Scientist: The target is a bacterial DUF86 domain-containing protein: MKSKGLIRRERIIEYLDNIERQLKDIRSIPISSKDFFLNRENSIQIKAIKYSLACAIQDITRISAHIASTLSLWKVRESEAEAILALAEEGIITKEFAEKIKGMPSFRNRIIHDYLPNEFDAEKLYESLQDLDDFKEFSRFVLDWISKMD

The starting nanobody is: EVQLVESGGGVVQPGGSLRLSCAASGFTISSYYMYWYRQAAGIERELIASISRTGSPLYVDSVKGRFTISRDNSENTMYLQMNSLRAEDTGLYYCARPKYSSVFAAFDNDPSNDYWGQGTLVTVSS

Computed backbone of the complex, before any changes:
Amino acid sequence: MKSKGLIRRERIIEYLDNIERQLKDIRSIPISSKDFFLNRENSIQIKAIKYSLACAIQDITRISAHIASTLSLWKVRESEAEAILALAEEGIITKEFAEKIKGMPSFRNRIIHDYLPNEFDAEKLYESLQDLDDFKEFSRFVLDWISKMD
Amino acid sequence: EVQLVESGGGVVQPGGSLRLSCAASGFTISSYYMYWYRQAAGIERELIASISRTGSPLYVDSVKGRFTISRDNSENTMYLQMNSLRAEDTGLYYCARPKYSSVFAAFDNDPSNDYWGQGTLVTVSS
């Protein structure tokens, strides 16, 4: 028997709502270039952006790990990227989309942990603001899957 | 169909200059990070420069100050201006595009996902 009845749907929806709240917070900060991330006067906003990105990525990994482990497709000793890939193996997200976003845990670890700002980090942070729709697409896939469970 | 075609290679003396072109088709060049790699004989390809979707360049230390990456979105073409060329710059130069238009894909450690051109040969010899 597939273990879909053990999926904690209300918990997943709570995480998806938090992704949306974090994206709203990021979009509330007007940023026109990577120079924003190199300016010490913006340090509080930069920390807020990093925190919101980390939270949204963590919500994605928590949802992925919960679904994948409940369906026996993943174990906690495996990487967070493998939990995301497991969703594609089950048809919850497409293989193409999983490959597109499986780097989110590594992005969080490299960009968000306690490093002094540099041009590489500023560029990657700025570019992530152009890819925020990836978070919405993940949410769409998961909501669609939950709706089909009924 | 995604295609990348490099051109502009040739033979040049040390201290000389060359300008490489990477003509892209099947996609909009400004929608992706774009890369230049080079490969000396018997050595693995090495990344030398990149340009972000917003046009921001990055360089490895060995070429910084000598090479300039740029692109012309209206011609869908990326360039590498190479100045102060040295013998160790000899090799095949490739342009590349990641499979996906997402910064998160750049933190994927699987380089087999990239699209590559055929390469253009640069020879720096006296």

Where do they meet?

Colleague: On a largely helical face. Numbering sequentially along each chain, the binder's CDR3 covers target Met104, Phe107 and Phe135, while CDR2 lies by target Phe120, Glu123 and Glu127. All structures and binding outcomes here are computer predictions, not measurements.

Scientist: What do S101F, V103R and F104T do in round one?

Colleague: They make a far poorer predicted binder, with no reliable pose. Binder Ser101 only grazes the target, but Val103 and Phe104 both rest against target Phe107. A charge and a small polar side chain probably suit that greasy patch badly.

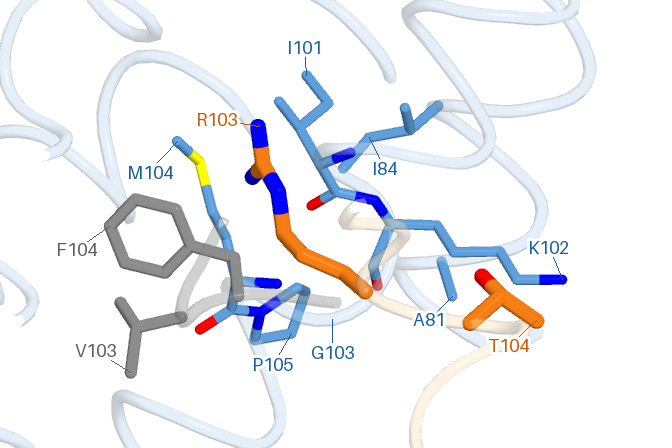
V103R and F104T are overlaid on the earlier pose near target Ile101 and Met104, with old side chains gray, new ones orange and target residues blue. Throughout, dashed lines are the polar contacts of just the one model drawn; the text follows the consensus of the predictions, so the two can differ.

Scientist: And T54I, V103K and F107Y?

Colleague: Far inferior by the score, and the placement is uncertain. Isoleucine cannot keep binder Thr54's hydrogen bond to target Glu127, and lysine puts charge where valine packs. The tyrosine's own effect can't be separated out.

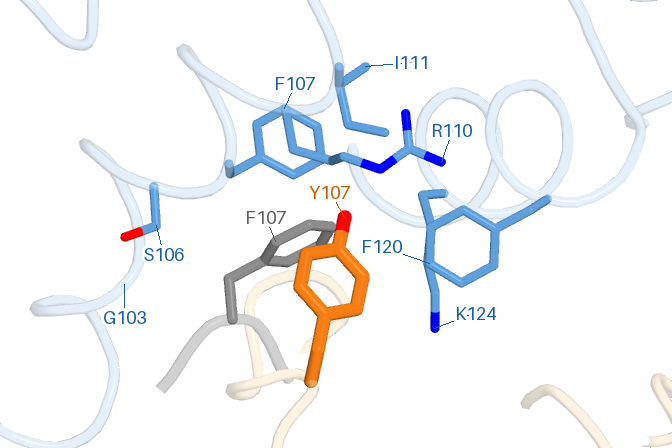
F107Y is overlaid on the earlier pose near target Phe107, Arg110 and Ile111.

Scientist: What about T54I with S102F and F107D?

Colleague: A much poorer predicted binder, without a dependable pose. The swaps remove hydroxyls that bond to target Glu127 and Asp134. Aspartate also replaces a ring lying against target Phe107 and Ile111, where burying charge is probably costly.

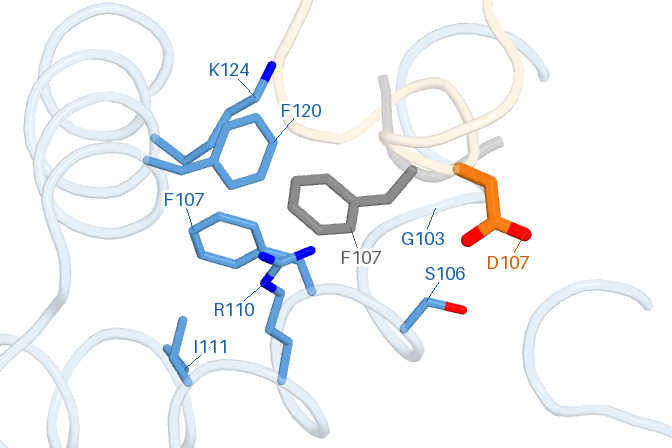
F107D is shown beside target Phe107, Arg110 and Ile111.

Scientist: Round four has L58S, V103P and F107Y.

Colleague: That is a better predicted binder and becomes the running best. Binder Tyr107 keeps aromatic packing, reaches target Phe120 and hydrogen-bonds to target Asp121. Pro103, compact like valine, stays against target Lys124, Glu127 and Ser128. The gains may outweigh Ser58's weaker packing and the lost bonds from binder Arg53 and Ser102 to target Asp131 and Asp134.

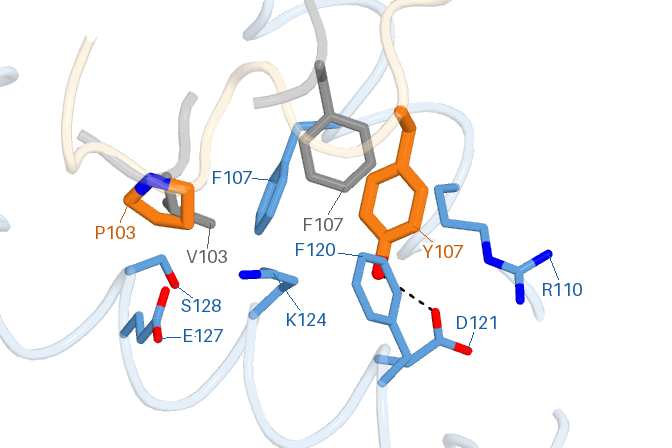
F107Y and V103P appear with target Phe120, Asp121, Lys124 and Glu127.

Scientist: From there, what about S52H, D110Q and N113K?

Colleague: Far inferior by the score, with no trustworthy pose. Binder Asp110 and Asn113 both bond to target Lys102, so removing the acid and adding lysine may turn attraction into repulsion. Histidine could also crowd target Glu123, where Ser52 fits.

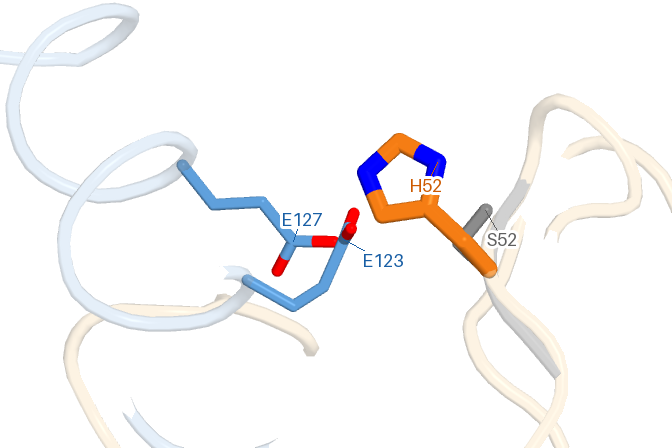
S52H is overlaid on the earlier pose near target Glu123 and Glu127.

Scientist: How do S56Y, Y100K and S102Y fare?

Colleague: They give a far poorer predicted binder that can't be placed reliably. Binder Ser56 hydrogen-bonds to target Lys34, while Tyr100 and Ser102 lean on target Lys100. Rings may not fit where those serines sit, and the new lysine would neighbor a like charge.

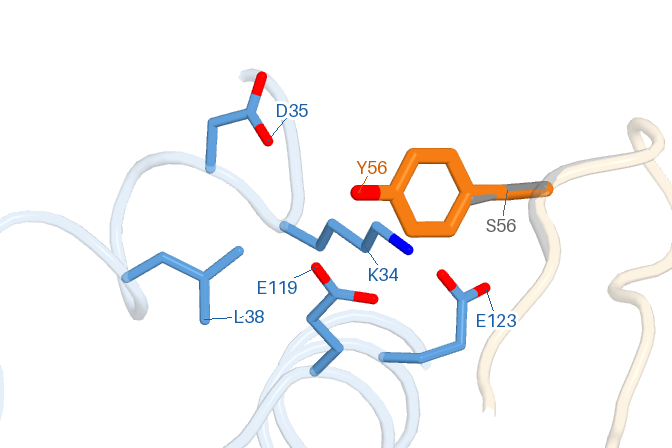
S56Y is overlaid on the earlier pose near target Lys34 and Glu123.

Scientist: And S50Y, D110L and S112T?

Colleague: Greatly inferior by the score, with the pose unresolved. Binder Ser50 already touches target Phe120, so tyrosine may be too large. Leucine forfeits Asp110's salt bridge to target Lys102, which binder Ser112 only brushes.

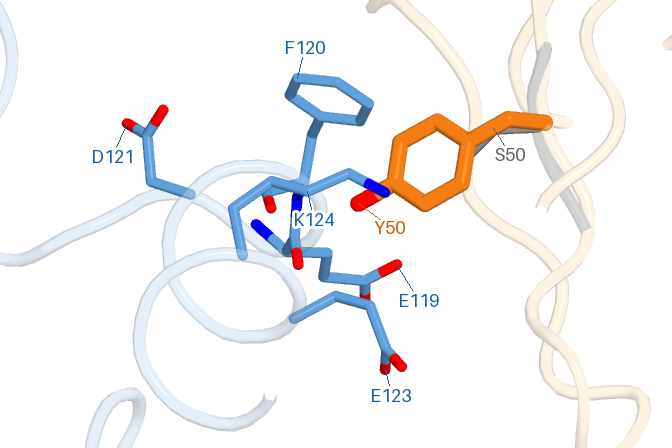
S50Y is overlaid on the earlier pose near target Phe120 and Glu123.

Scientist: Round eight brings Y100V, P103V and F104Y.

Colleague: It is superior by the score, so all three carry forward. Binder Tyr104 stays against target Met104 and Phe107 and adds a hydrogen bond to target Asp134, plausibly suiting a greasy patch with an acidic rim. Val103's backbone bonds to target Lys124, while Val100 gives up most of the old ring's contact.

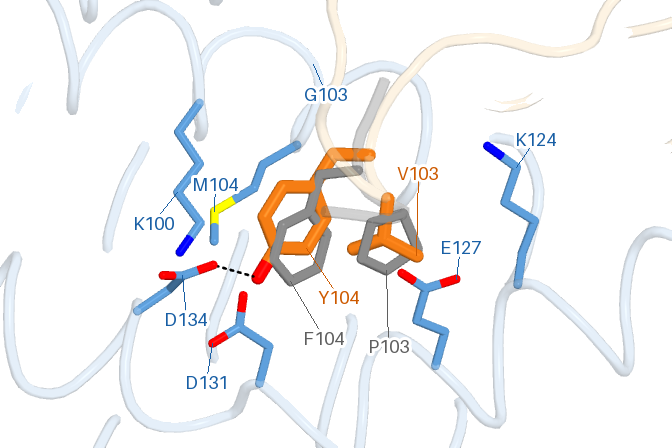
F104Y and P103V appear with target Met104, Lys124 and Asp134.

Scientist: What happens with S58D, V100T and S102R?

Colleague: The result is a far poorer predicted binder. Binder Arg102 gains salt bridges to target Asp131 and Asp134 but sits by the positive target Lys100, which Thr100 also touches. Asp58 loses serine's bond to target Lys34 and approaches target Asp121. The pose shifts and CDR2 loses backbone bonds, so the new bridges apparently don't compensate.

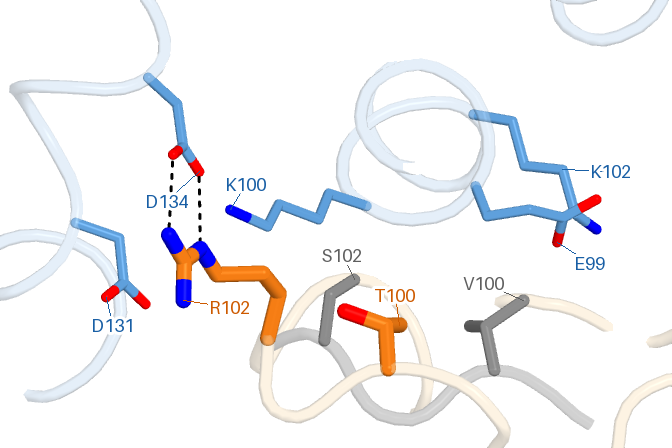
S102R and V100T appear with target Lys100, Asp131 and Asp134.

Scientist: And Y33A, R53K and V100E?

Colleague: About level by the score, so the running best stays. Binder Tyr33, in CDR1, and Arg53 lose their bonds to target Glu127, and Glu100 lands near target Glu99. The contacts don't explain why this costs so little.

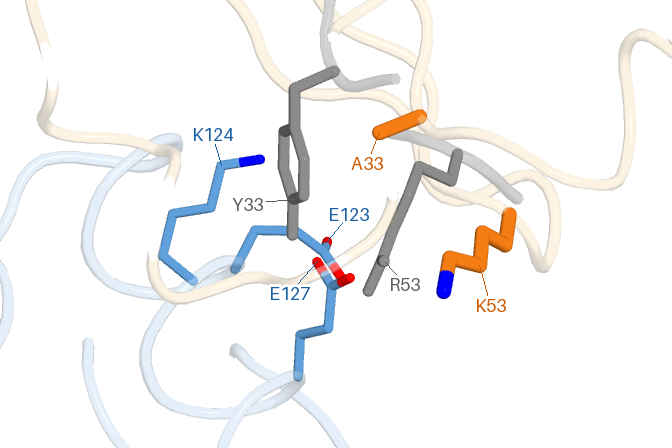
Y33A and R53K are shown with target Glu123, Lys124 and Glu127.

Scientist: Round eleven has S50E, S58Y and Y104E.

Colleague: It is far inferior by the score. Binder Glu104 trades the ring's packing for a negative charge beside target Asp131 and Asp134, a likely repulsion. Glu50 gains a salt bridge to target Arg110, but Tyr58 lacks serine's bond to target Lys34, and the binder shifts.

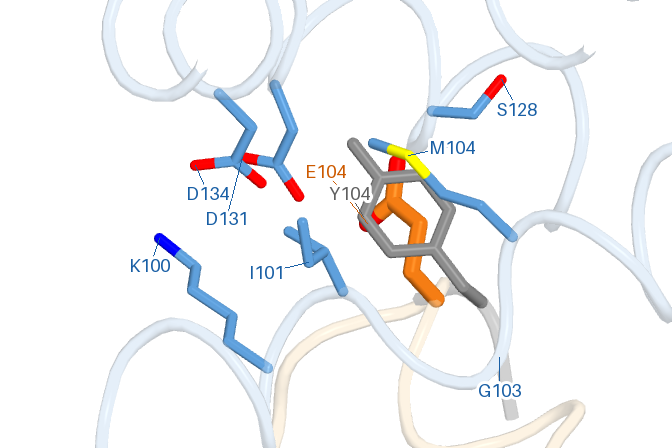
Y104E is shown among target Met104, Asp131 and Asp134.

Scientist: What of Y33I, V103P and A105V?

Colleague: A better predicted binder, and the new running best. Binder Pro103 lies against target Glu127, Ser128 and Asp131, and Ser102 takes over the backbone bond to target Lys124. Arg53 regains its bridge to target Asp131. Ile33 and Val105 hardly touch the target, so loop shape may matter, though no swap is isolated.

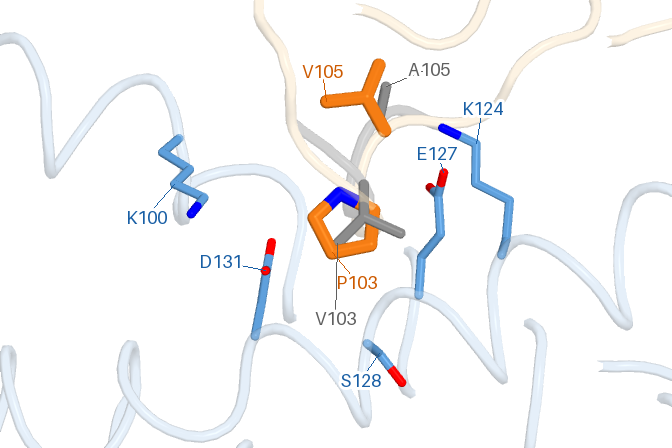
V103P and A105V appear with target Lys124, Ser128 and Asp131.

Scientist: Then P57T, S58G and P111A?

Colleague: A much poorer predicted binder. Binder position 57 loses its backbone bond to target Lys34, and 58 its packing against target Glu119 and Phe120. Position 111 has no lasting contact either way. Removing prolines and adding glycine may loosen the loops.

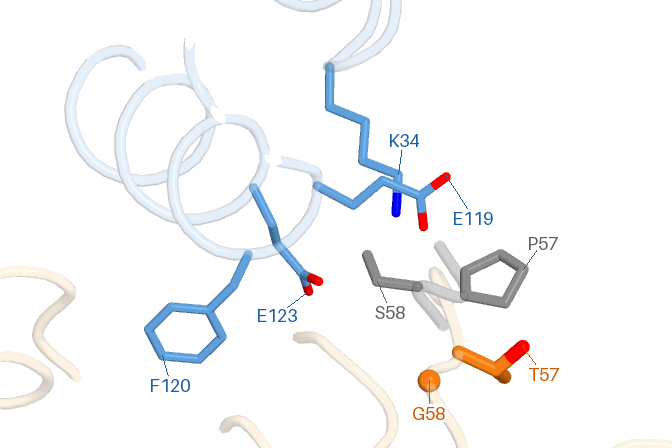
S58G and P57T are shown with target Lys34, Glu119 and Phe120.

Scientist: How about I33Y, Y107T and D108N?

Colleague: Roughly unchanged by the score, and not kept. Binder Thr107 loses tyrosine's hydrogen bonds to target Arg110, Asn118 and Asp121, and Asn108 drops the salt bridge to that arginine. Restored Tyr33 bonds to target Glu123 and Glu127, which may compensate.

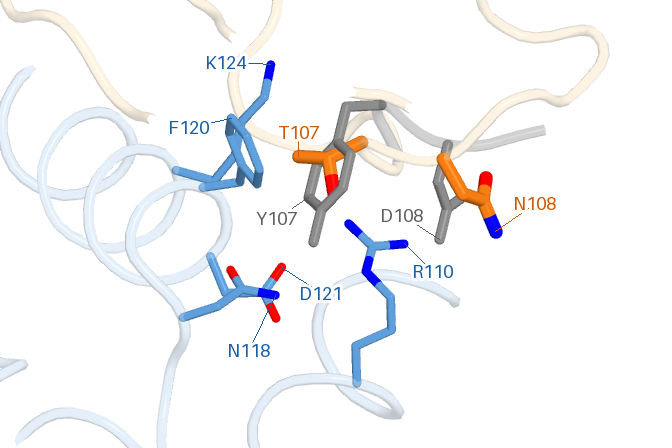
Y107T and D108N appear with target Arg110, Asn118 and Asp121.

Scientist: And S58K, S102E and Y104F?

Colleague: Far inferior by the score, with no credible pose. Phenylalanine lacks the hydroxyl that bonds to target Asp134. Long charged side chains may also fit badly where binder Ser58 meets target Phe120 and Ser102 bonds to target Lys100's backbone.

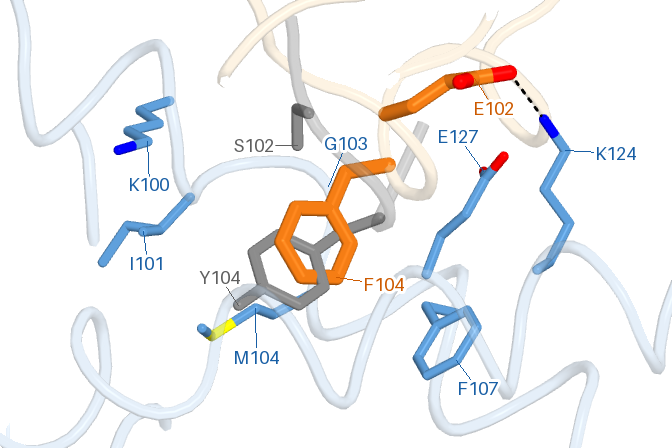
Y104F and S102E are shown with target Lys100, Met104 and Phe107.

Scientist: What do S56N, Y104E and D108Y give?

Colleague: A far poorer predicted binder, its position uncertain. Glutamate again replaces the ring beside target Asp134, probably unfavorably. Binder Asp108's bridge to target Arg110 goes too, and asparagine may not reproduce Ser56's bonds to target Lys34 and Glu123.

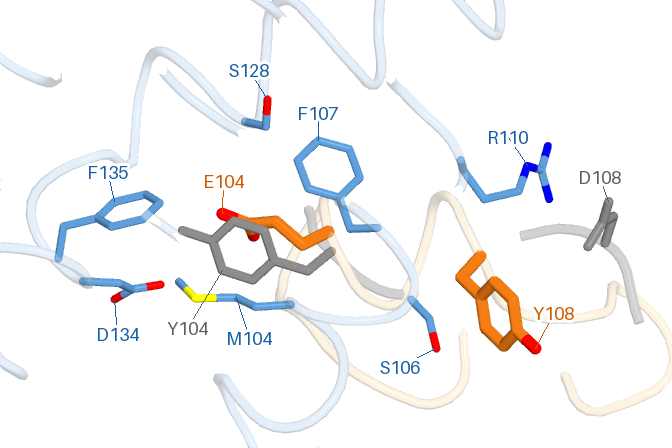
Y104E and D108Y appear with target Met104, Arg110 and Asp134.

Scientist: And S52N, R53K and Y107L?

Colleague: Inferior by the score. Binder Leu107 still touches target Phe120 and Lys124 but cannot make tyrosine's hydrogen bonds, and Lys53 loses the bridge to target Asp131. Asn52's new bond to target Glu123 seems insufficient to offset that.

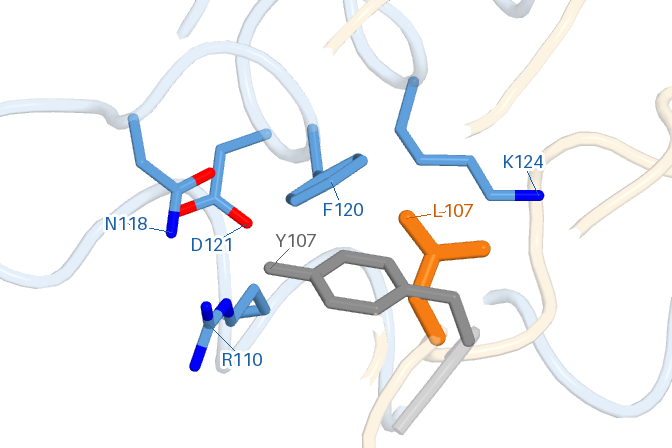
Y107L is shown with target Arg110, Phe120 and Asp121.

Scientist: Which design is best overall?

Colleague: Round twelve's, a far better predicted binder than the start, with a confidently modelled interface. It carries Y33I, L58S, Y100V, V103P, F104Y, A105V and F107Y: EVQLVESGGGVVQPGGSLRLSCAASGFTISSYIMYWYRQAAGIERELIASISRTGSPSYVDSVKGRFTISRDNSENTMYLQMNSLRAEDTGLYYCARPKVSSPYVAYDNDPSNDYWGQGTLVTVSS

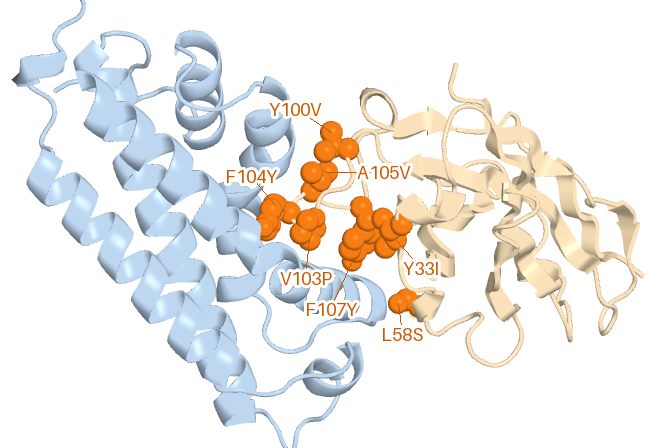
The final complex shows the target in pale blue and the binder in pale orange, with changed side chains as orange spheres.

Scientist: So what does this target want from a binder?

Colleague: The predictions favor CDR3 rings that both pack and hydrogen-bond: binder Tyr104 between target Met104, Phe107 and Asp134, and Tyr107 by target Arg110, Phe120 and Asp121, although one variant loses Tyr107 without an overall cost. They favor compact proline or valine at binder 103, small serines at 50, 56, 58 and 102, and a CDR2 backbone held against target Lys34 and Glu119. Binder positions 33, 53 and 100 look more tolerant.

The swaps come in groups, so individual blame is inferred. Still, the predictions argue against charge at binder 103 or 104, bulk or charge replacing those serines, and a loosened CDR2. Even a new salt bridge may not pay if the surrounding fit is disturbed.